# Substitutions in a minibinder against Micrococcaceae dihydrofolate reductase

The starting design is a 63-residue minibinder with three strands and a helix, sitting against the edge of a β-sheet in dihydrofolate reductase from Micrococcaceae. Nothing here was measured: the structures and outcomes all come from computational prediction.

Target: MTRFRYFVAASVDGYIADEHDSLDWLTTYDDYHVGFHDPAAAFLQEIGAVVMGADTYRWLGNHMSKTRAPWPYAGTPCWVFTHRELAAEAGADLTFIRGDVEEWAGDIAADAGEKDVWVLGGGGLAGQLLDSGYLDEVILFTIPLLLGGGRPLASLRAPLELSPTMSREYGRGVRETRYDVAKPPSVSRNVS

Starting binder: MKRYKVIFELINVDDPTKKFNIAAKVKENEVAEAIEEIDRIYEELAKKGYAELSTEVIEEEEQ

Modelled complex:
């Protein structure tokens, strides 16, 4: 069964971007997997579709423009929740969608085929998927620093319990922890 | 009330690697509003070189 998986890095104090919507603090840790199997590369092999919010999409576009990097998810369908007209990125397979995550989860899962959906972020979209019962796993890479503010890991309506399934330490003091998401007993998912 | 998936495929005429879909799920009584939104989208995106390849309206029986 296709799973929705939030594979994400955060500071120790729970932020995925600093107060300036910057990831500069994170990019100095890109070598954390030297001497290990690359966990991001392994994860991407399990992914058949990507979903993200508008702010994340705009950040990617700005980053690609600044670095002259190509679209990083070539060959993978990408779904962007937005109420705004956003420009296409060269080489991207993009669908811009309006509406609730519940309305689109089945279509996104179908695009993943026999693989999984990567919830790229941000914390608002991840929170909506958590609140609706459509997010199945959190894979958190904790970066050993405190940001003191910024974009939270998830914006939830109520606290949600997670069940840890694995943890592993990498270089630079980066720790991966994987969690299964507990489902409320009355939540139903419509996948058609 | 019947529900519809509306899918608009667009491409940049000067750069065919810049293509995307815009999709929405609407109730039957909202289809006309979705068409009006298409007209607004085309007005703005046409200034940037985009053209419509297709528009599909698909009735959905169940979700």
């Amino acid at each position: 069964m296709t799973r929705f998986r939030y594979f994400v890095a955060a500071s120790v104090d729970g932020y995925i971007a600093d107060e300036h919507d910057s990831l500069d603090w994170l990019t100095t840790y890109d070598d954390y997997h030297v001497g290990f199997h690359d966990p991001a590369a392994a994860f991407l092999q399990e992914i058949g579709a990507v979903v993200m919010g508008a702010d994340t999409y705009r950040w990617l576009g700005n980053h690609m423009s600044k670095t002259r990097a190509p679209w990083p998810y070539a060959g993978t369908p990408c779904w962007v929740f937005t109420h705004r007209e956003l420009a296409a990125e060269a080489g991207a397979d993009l669908t811009f969608i309006r509406g609730d995550v519940e309305e689109w989860a089945g279509d996104i899962a179908a695009d993943a085929g026999e693989k999984d959906v990567w919830v790229l972020g941000g914390g608002g979209l991840a929170g909506q998927l958590l609140d609706s019962g459509y997010l199945d796993e959190v894979i958190l890479f904790t970066i050993p620093l405190l940001l003191g503010g910024g974009r939270p890991l998830a914006s939830l309506r109520a606290p949600l319990e997670l069940s840890p399934t694995m943890s592993r330490e990498y270089g630079r003091g980066v720790r991966e922890t994987r969690y299964d998401v507990a489902k409320p007993p009355s939540v139903s998912r419509n996948v058609s | 009330m019947k529900r519809y998936k509306v899918i608009f495929e667009l491409i940049n005429v000067d750069d065919p690697t810049k293509k995307f879909n815009i999709a929405a799920k609407v109730k039957e009584n909202e289809v006309a509003e979705a068409i009006e939104e298409i007209d607004r989208i085309y007005e703005e995106l046409a200034k940037k070189g985009y053209a419509e390849l297709s528009t599909e309206v698909i009735e959905e029986e169940e979700q």

The binder's second strand pairs with the target's backbone, Asn21 bonding to Leu94 and Phe96, and Ala23 to Phe96 and Arg98. On one side, the binder's Arg3, Lys5 and Lys25 meet a target helix carrying Glu103, Trp104 and Asp107. On the other, its Phe20 and Tyr50 rest on a target loop at Ala88. Each step is compared with the working design, meaning the best one so far.

## 1. K18A/N21Y

K18A/N21Y on the binder: predicted binding goes down. Ala18 only grazes the target's Ala90, which the long lysine lay against. Tyr21 keeps the backbone pairing but loses the hydrogen bond to the target's Thr95. Either loss could matter, and both substitutions are dropped.

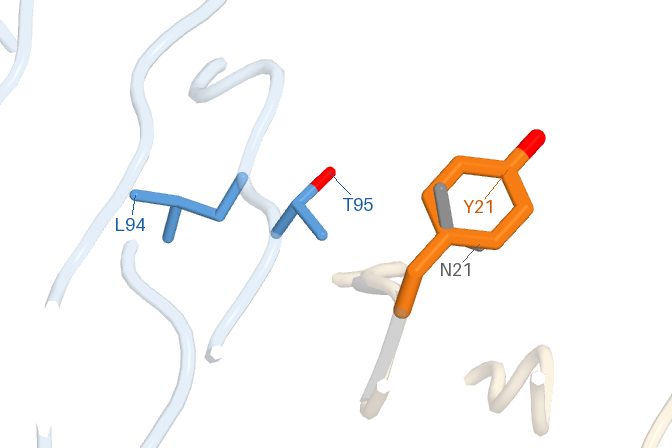
N21Y beside the target's Leu94 and Thr95, with the old side chain gray, the new one orange and target residues blue. The close-ups each come from a single predicted structure, whose polar contacts are dashed; only those that persist from model to model count as bonds in the text.

## 2. F20M

What F20M produces is tighter predicted binding. Phe20 lay against the target's Ala88, Leu94 and Phe96; Met20 keeps Ala88 and Phe96 but trades Leu94 for Ala87. A flexible nonpolar chain may fit between loop and strand better than a rigid ring. F20M joins the working design.

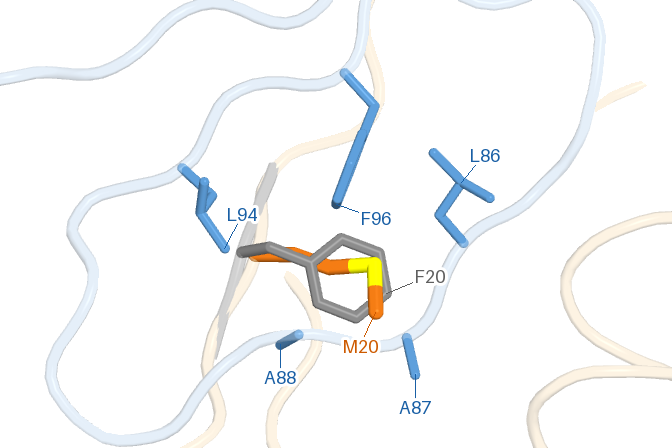
F20M with the target's Leu86, Ala87, Ala88, Leu94 and Phe96.

## 3. A23T/Y50H

With A23T/Y50H present, the binder's hold is expected to loosen sharply. No reliable pose emerges, so only the old contacts offer clues. Ala23 sits in the paired strand against the target's Trp104, where a branched threonine may be crowded. Tyr50 now hydrogen-bonds to the backbone of the target's Ala88, which a shorter histidine might not reach. The effects can't be separated, and neither substitution stays.

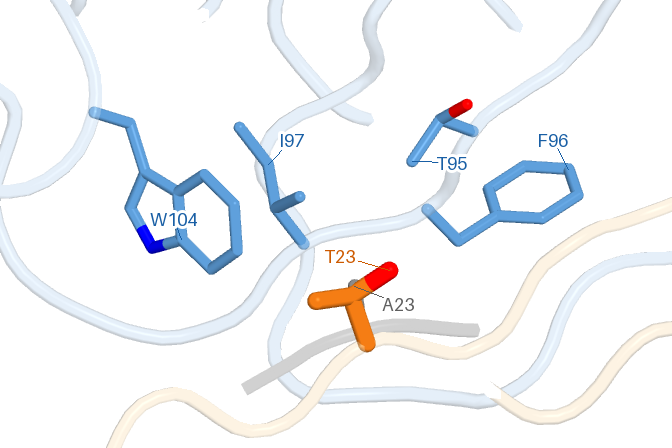
A23T laid onto the earlier pose, near the target's Thr95, Phe96, Ile97 and Trp104.

## 4. K25F

K25F probably leaves the binder holding the target far less tightly, going by the prediction. Lys25 lies against the target's Glu103 and Trp104, hydrogen-bonds to the Glu103 backbone and forms a salt bridge with Asp107. A phenyl ring can supply neither polar interaction.

The pose changes too. Phe25 contacts the target's Trp79, Thr95 and Trp104 and takes over Ala23's backbone bonds to Phe96 and Arg98, suggesting that the strand has slipped by two residues. Lysine stays.

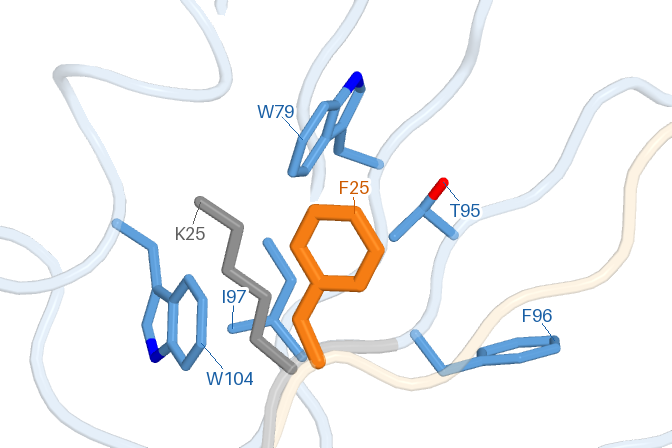
K25F with the old binder laid onto the new pose, showing the target's Trp79, Thr95, Phe96, Ile97 and Trp104.

## 5. A23H

The A23H variant is predicted to engage the target much less strongly than the working design. It has no dependable pose. The likely trouble is size: alanine's methyl group already meets the target's Trp104, so an imidazole ring could push the paired strands apart. Alanine is retained.

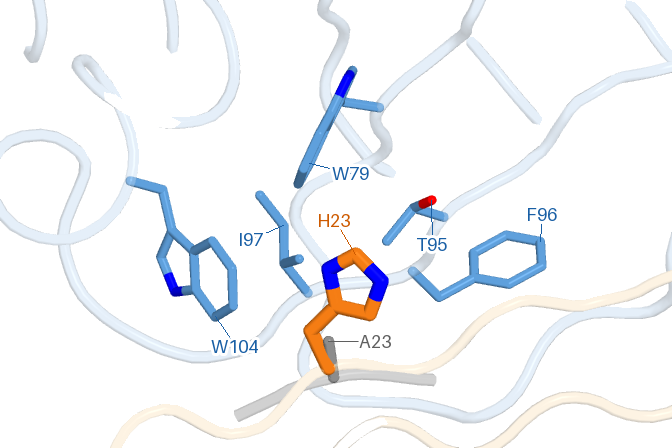
A23H laid onto the earlier pose, among the target's Trp79, Thr95, Phe96, Ile97 and Trp104.

## 6. K25H

K25H on the binder: modelled binding falls steeply. The complex cannot be placed with confidence. Histidine is shorter than lysine and mostly uncharged at neutral pH, so it is presumably a poor partner for the target's Asp107. The substitution is discarded.

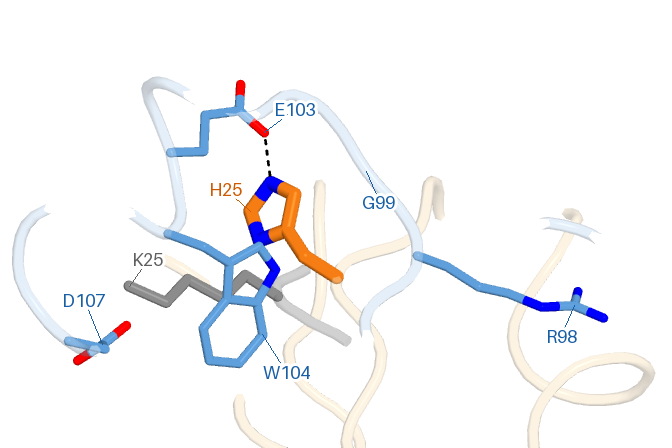
K25H near the target's Arg98, Gly99, Glu103, Trp104 and Asp107.

## 7. K25L

What K25L yields is weaker predicted binding, though the drop is smaller than with either ring. Leu25 still touches the target's Glu103, but the hydrogen bond, salt bridge and Trp104 contact are gone, and the binder's Met20 loses the target's Ala87. Leucine seems to mimic part of lysine's hydrocarbon stem without replacing its charged tip. Lys25 remains.

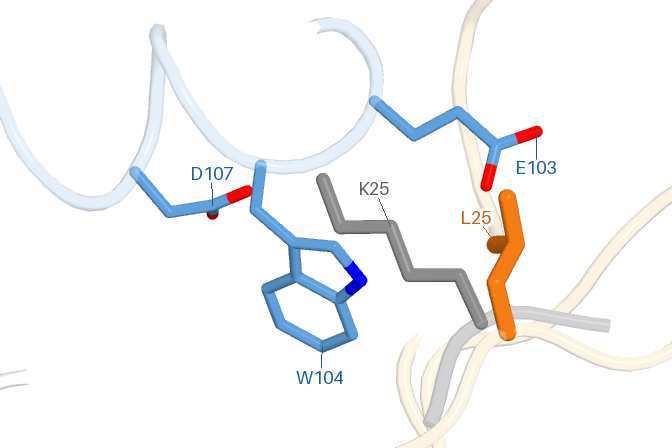
K25L beside the target's Glu103, Trp104 and Asp107.

## 8. A24V/K48E

Provided A24V/K48E is present, the binder's computed hold tightens. Ala24 only brushed the target's Trp104, whereas Val24, a good strand former, rests against Arg98. Binder position 48, on the helix, has no lasting target contact as either residue.

The interface also resettles. The binder's Thr17, Met20 and Ile22 gain contacts with the target's Ala90, Leu86 and His83, respectively. Meanwhile its Ala23 loses the backbone bond to Arg98, and its Ile41 leaves the target's Glu85. The gain belongs to the pair, and both are carried forward with F20M.

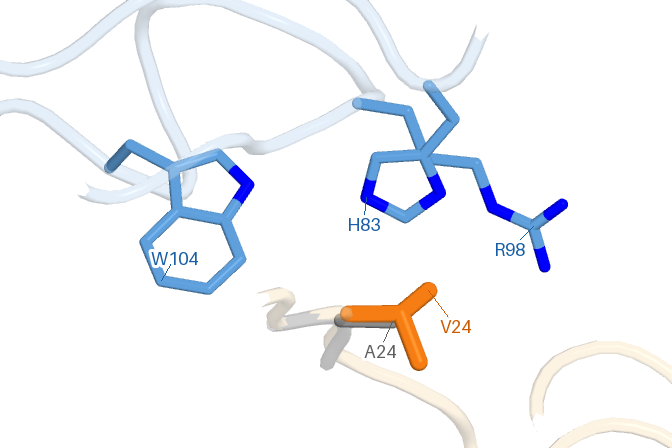
A24V with the target's His83, Arg98 and Trp104.

## 9. F8L/L53I

F8L/L53I most likely leaves the binder much less tightly bound in the model. Neither position, on the binder's first and third strands, makes steady target contact before or after, yet the pose changes. Altered packing within the binder is possible, but the contacts don't explain the result. The pair is dropped.

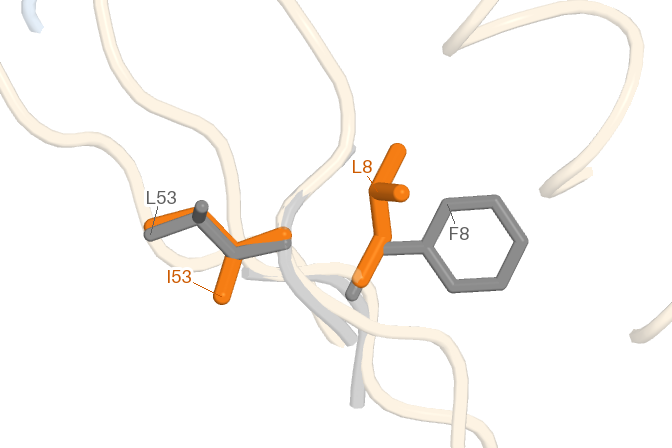
F8L and L53I with the old binder laid onto the new pose, and no target residue close enough to draw.

## 10. N29D/L53I

The N29D/L53I variant is predicted to engage the target about as strongly as the working design. Binder position 29 lies in a loop and, like 53, stays clear of the target. Ile53 is tolerated in this company, which casts suspicion on F8L in step 9, although that substitution is never tried alone. Neither change is kept.

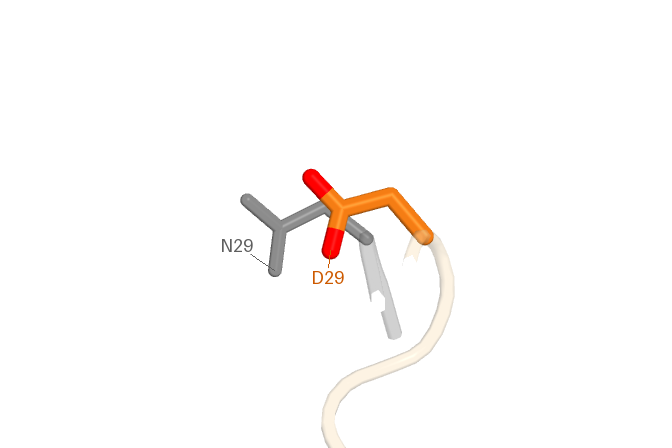
N29D, with no target residue near enough to show.

## 11. I11K/E37I

I11K/E37I on the binder: expected binding is far down. No trustworthy pose is found. Isoleucine cannot make the salt bridge that Glu37, on the binder's helix, forms with the target's Arg98. Ile11 has no steady target contact, but a charge there might disturb the binder's first strand. Either could be responsible, and both are set aside.

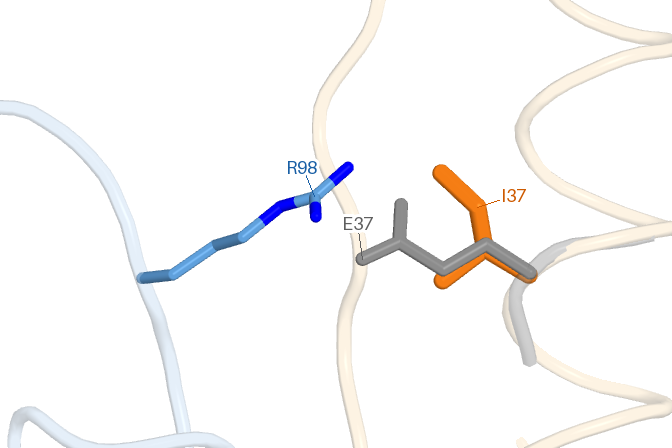
E37I laid onto the earlier pose, next to the target's Arg98.

## 12. A32D

What A32D gives is essentially unaltered predicted binding. Neither alanine nor aspartate at this spot on the binder's helix makes lasting contact with the target, so the new charge apparently has little to act on. The working design keeps Ala32.

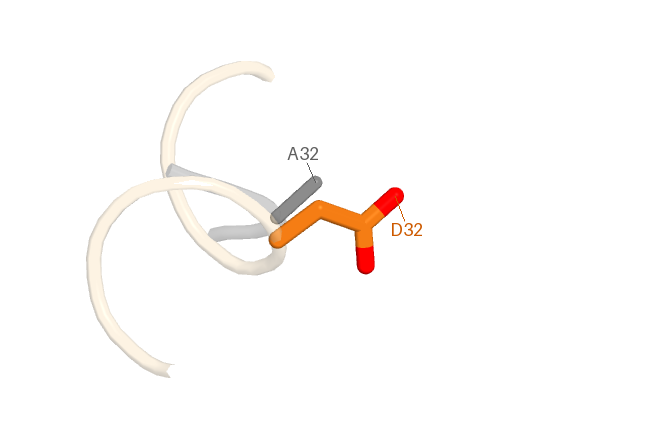
A32D, with no target residue within drawing range.

## 13. Y50F

With Y50F in place, the binder's hold is predicted to loosen. The ring still rests on the target's Ala88, but removing the hydroxyl costs the hydrogen bond to that residue's backbone. The binder's Ile22 and Ala23 also lose the target's His83, and its Val24 loses Arg98. The hydroxyl plausibly helps pin the target loop, and tyrosine stays.

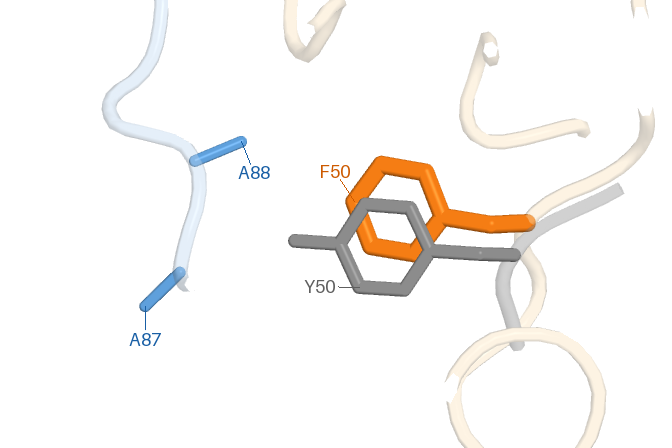
Y50F beside the target's Ala87 and Ala88.

## 14. N21Q

N21Q probably leaves the binder less tightly bound, according to the model. Gln21 preserves the backbone pairing and both the hydrogen bond and packing with the target's Thr95, so its own contacts don't account for the drop. The binder's Ile22 and Ala23 do lose the target's His83, hinting that the longer side chain shifts the fit. Asparagine is kept.

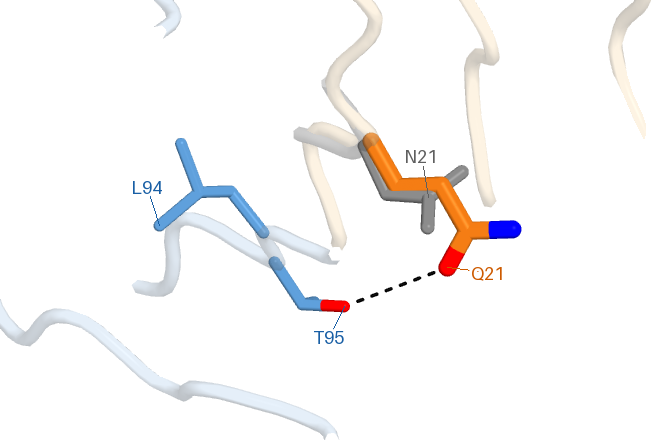
N21Q with the target's Leu94 and Thr95.

## 15. V24T/Y42F

The V24T/Y42F variant engages the target, as modelled, about as strongly as the working design. Thr24 has valine's shape but is more polar, and it only skims the target's Arg98 and Trp104. Binder position 42 makes no steady target contact either way. The contacts with the target's His83 vanish here too, so their loss alone is a doubtful explanation for steps 13 and 14. The pair is not adopted.

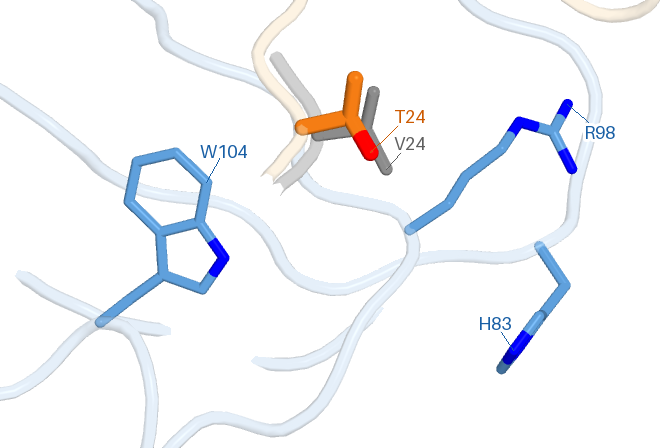
V24T near the target's His83, Arg98 and Trp104.

## What this target wants

The best design is the one from step 8, carrying F20M/A24V/K48E. It is predicted to bind far better than the start, with a confidently modelled interface.

Final binder: MKRYKVIFELINVDDPTKKMNIAVKVKENEVAEAIEEIDRIYEELAKEGYAELSTEVIEEEEQ

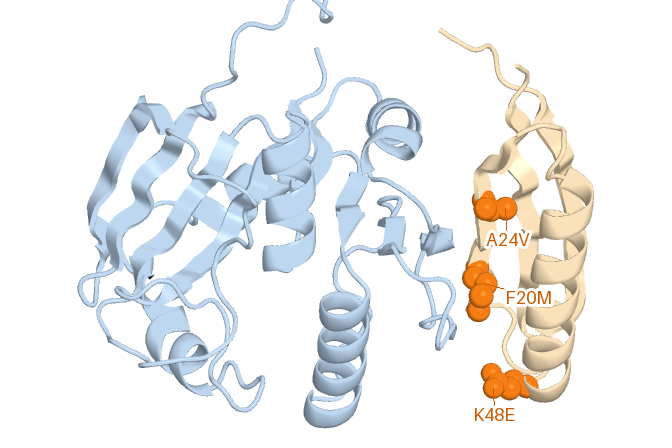
The final complex, with the target pale blue, the binder pale orange and the side chains that differ from the start as orange spheres.

The predictions favor a binder strand paired with the target's Leu94 and Phe96. Along it, they prefer flexible, nonpolar methionine at 20 against the target's Leu86 to Ala88 and Phe96, short, polar asparagine at 21 beside Thr95, and small alanine at 23 against Trp104. Valine at 24 suits the target's Arg98, though that contact looks dispensable.

Around the strand, they favor lysine at 25 for the target's Glu103 and Asp107, and a tyrosine hydroxyl at 50 for the Ala88 backbone. The binder's Arg3, Lys5 and Glu37 keep salt bridges with the target's Glu103, Asp107 and Arg98, respectively, but none is tested alone.

The changes to avoid, on this evidence, are bulk at binder position 23, rings or loss of charge at 25, longer side chains at 21 and removal of the hydroxyl at 50. Positions away from the interface also need care, since substitutions there can still alter the predicted pose.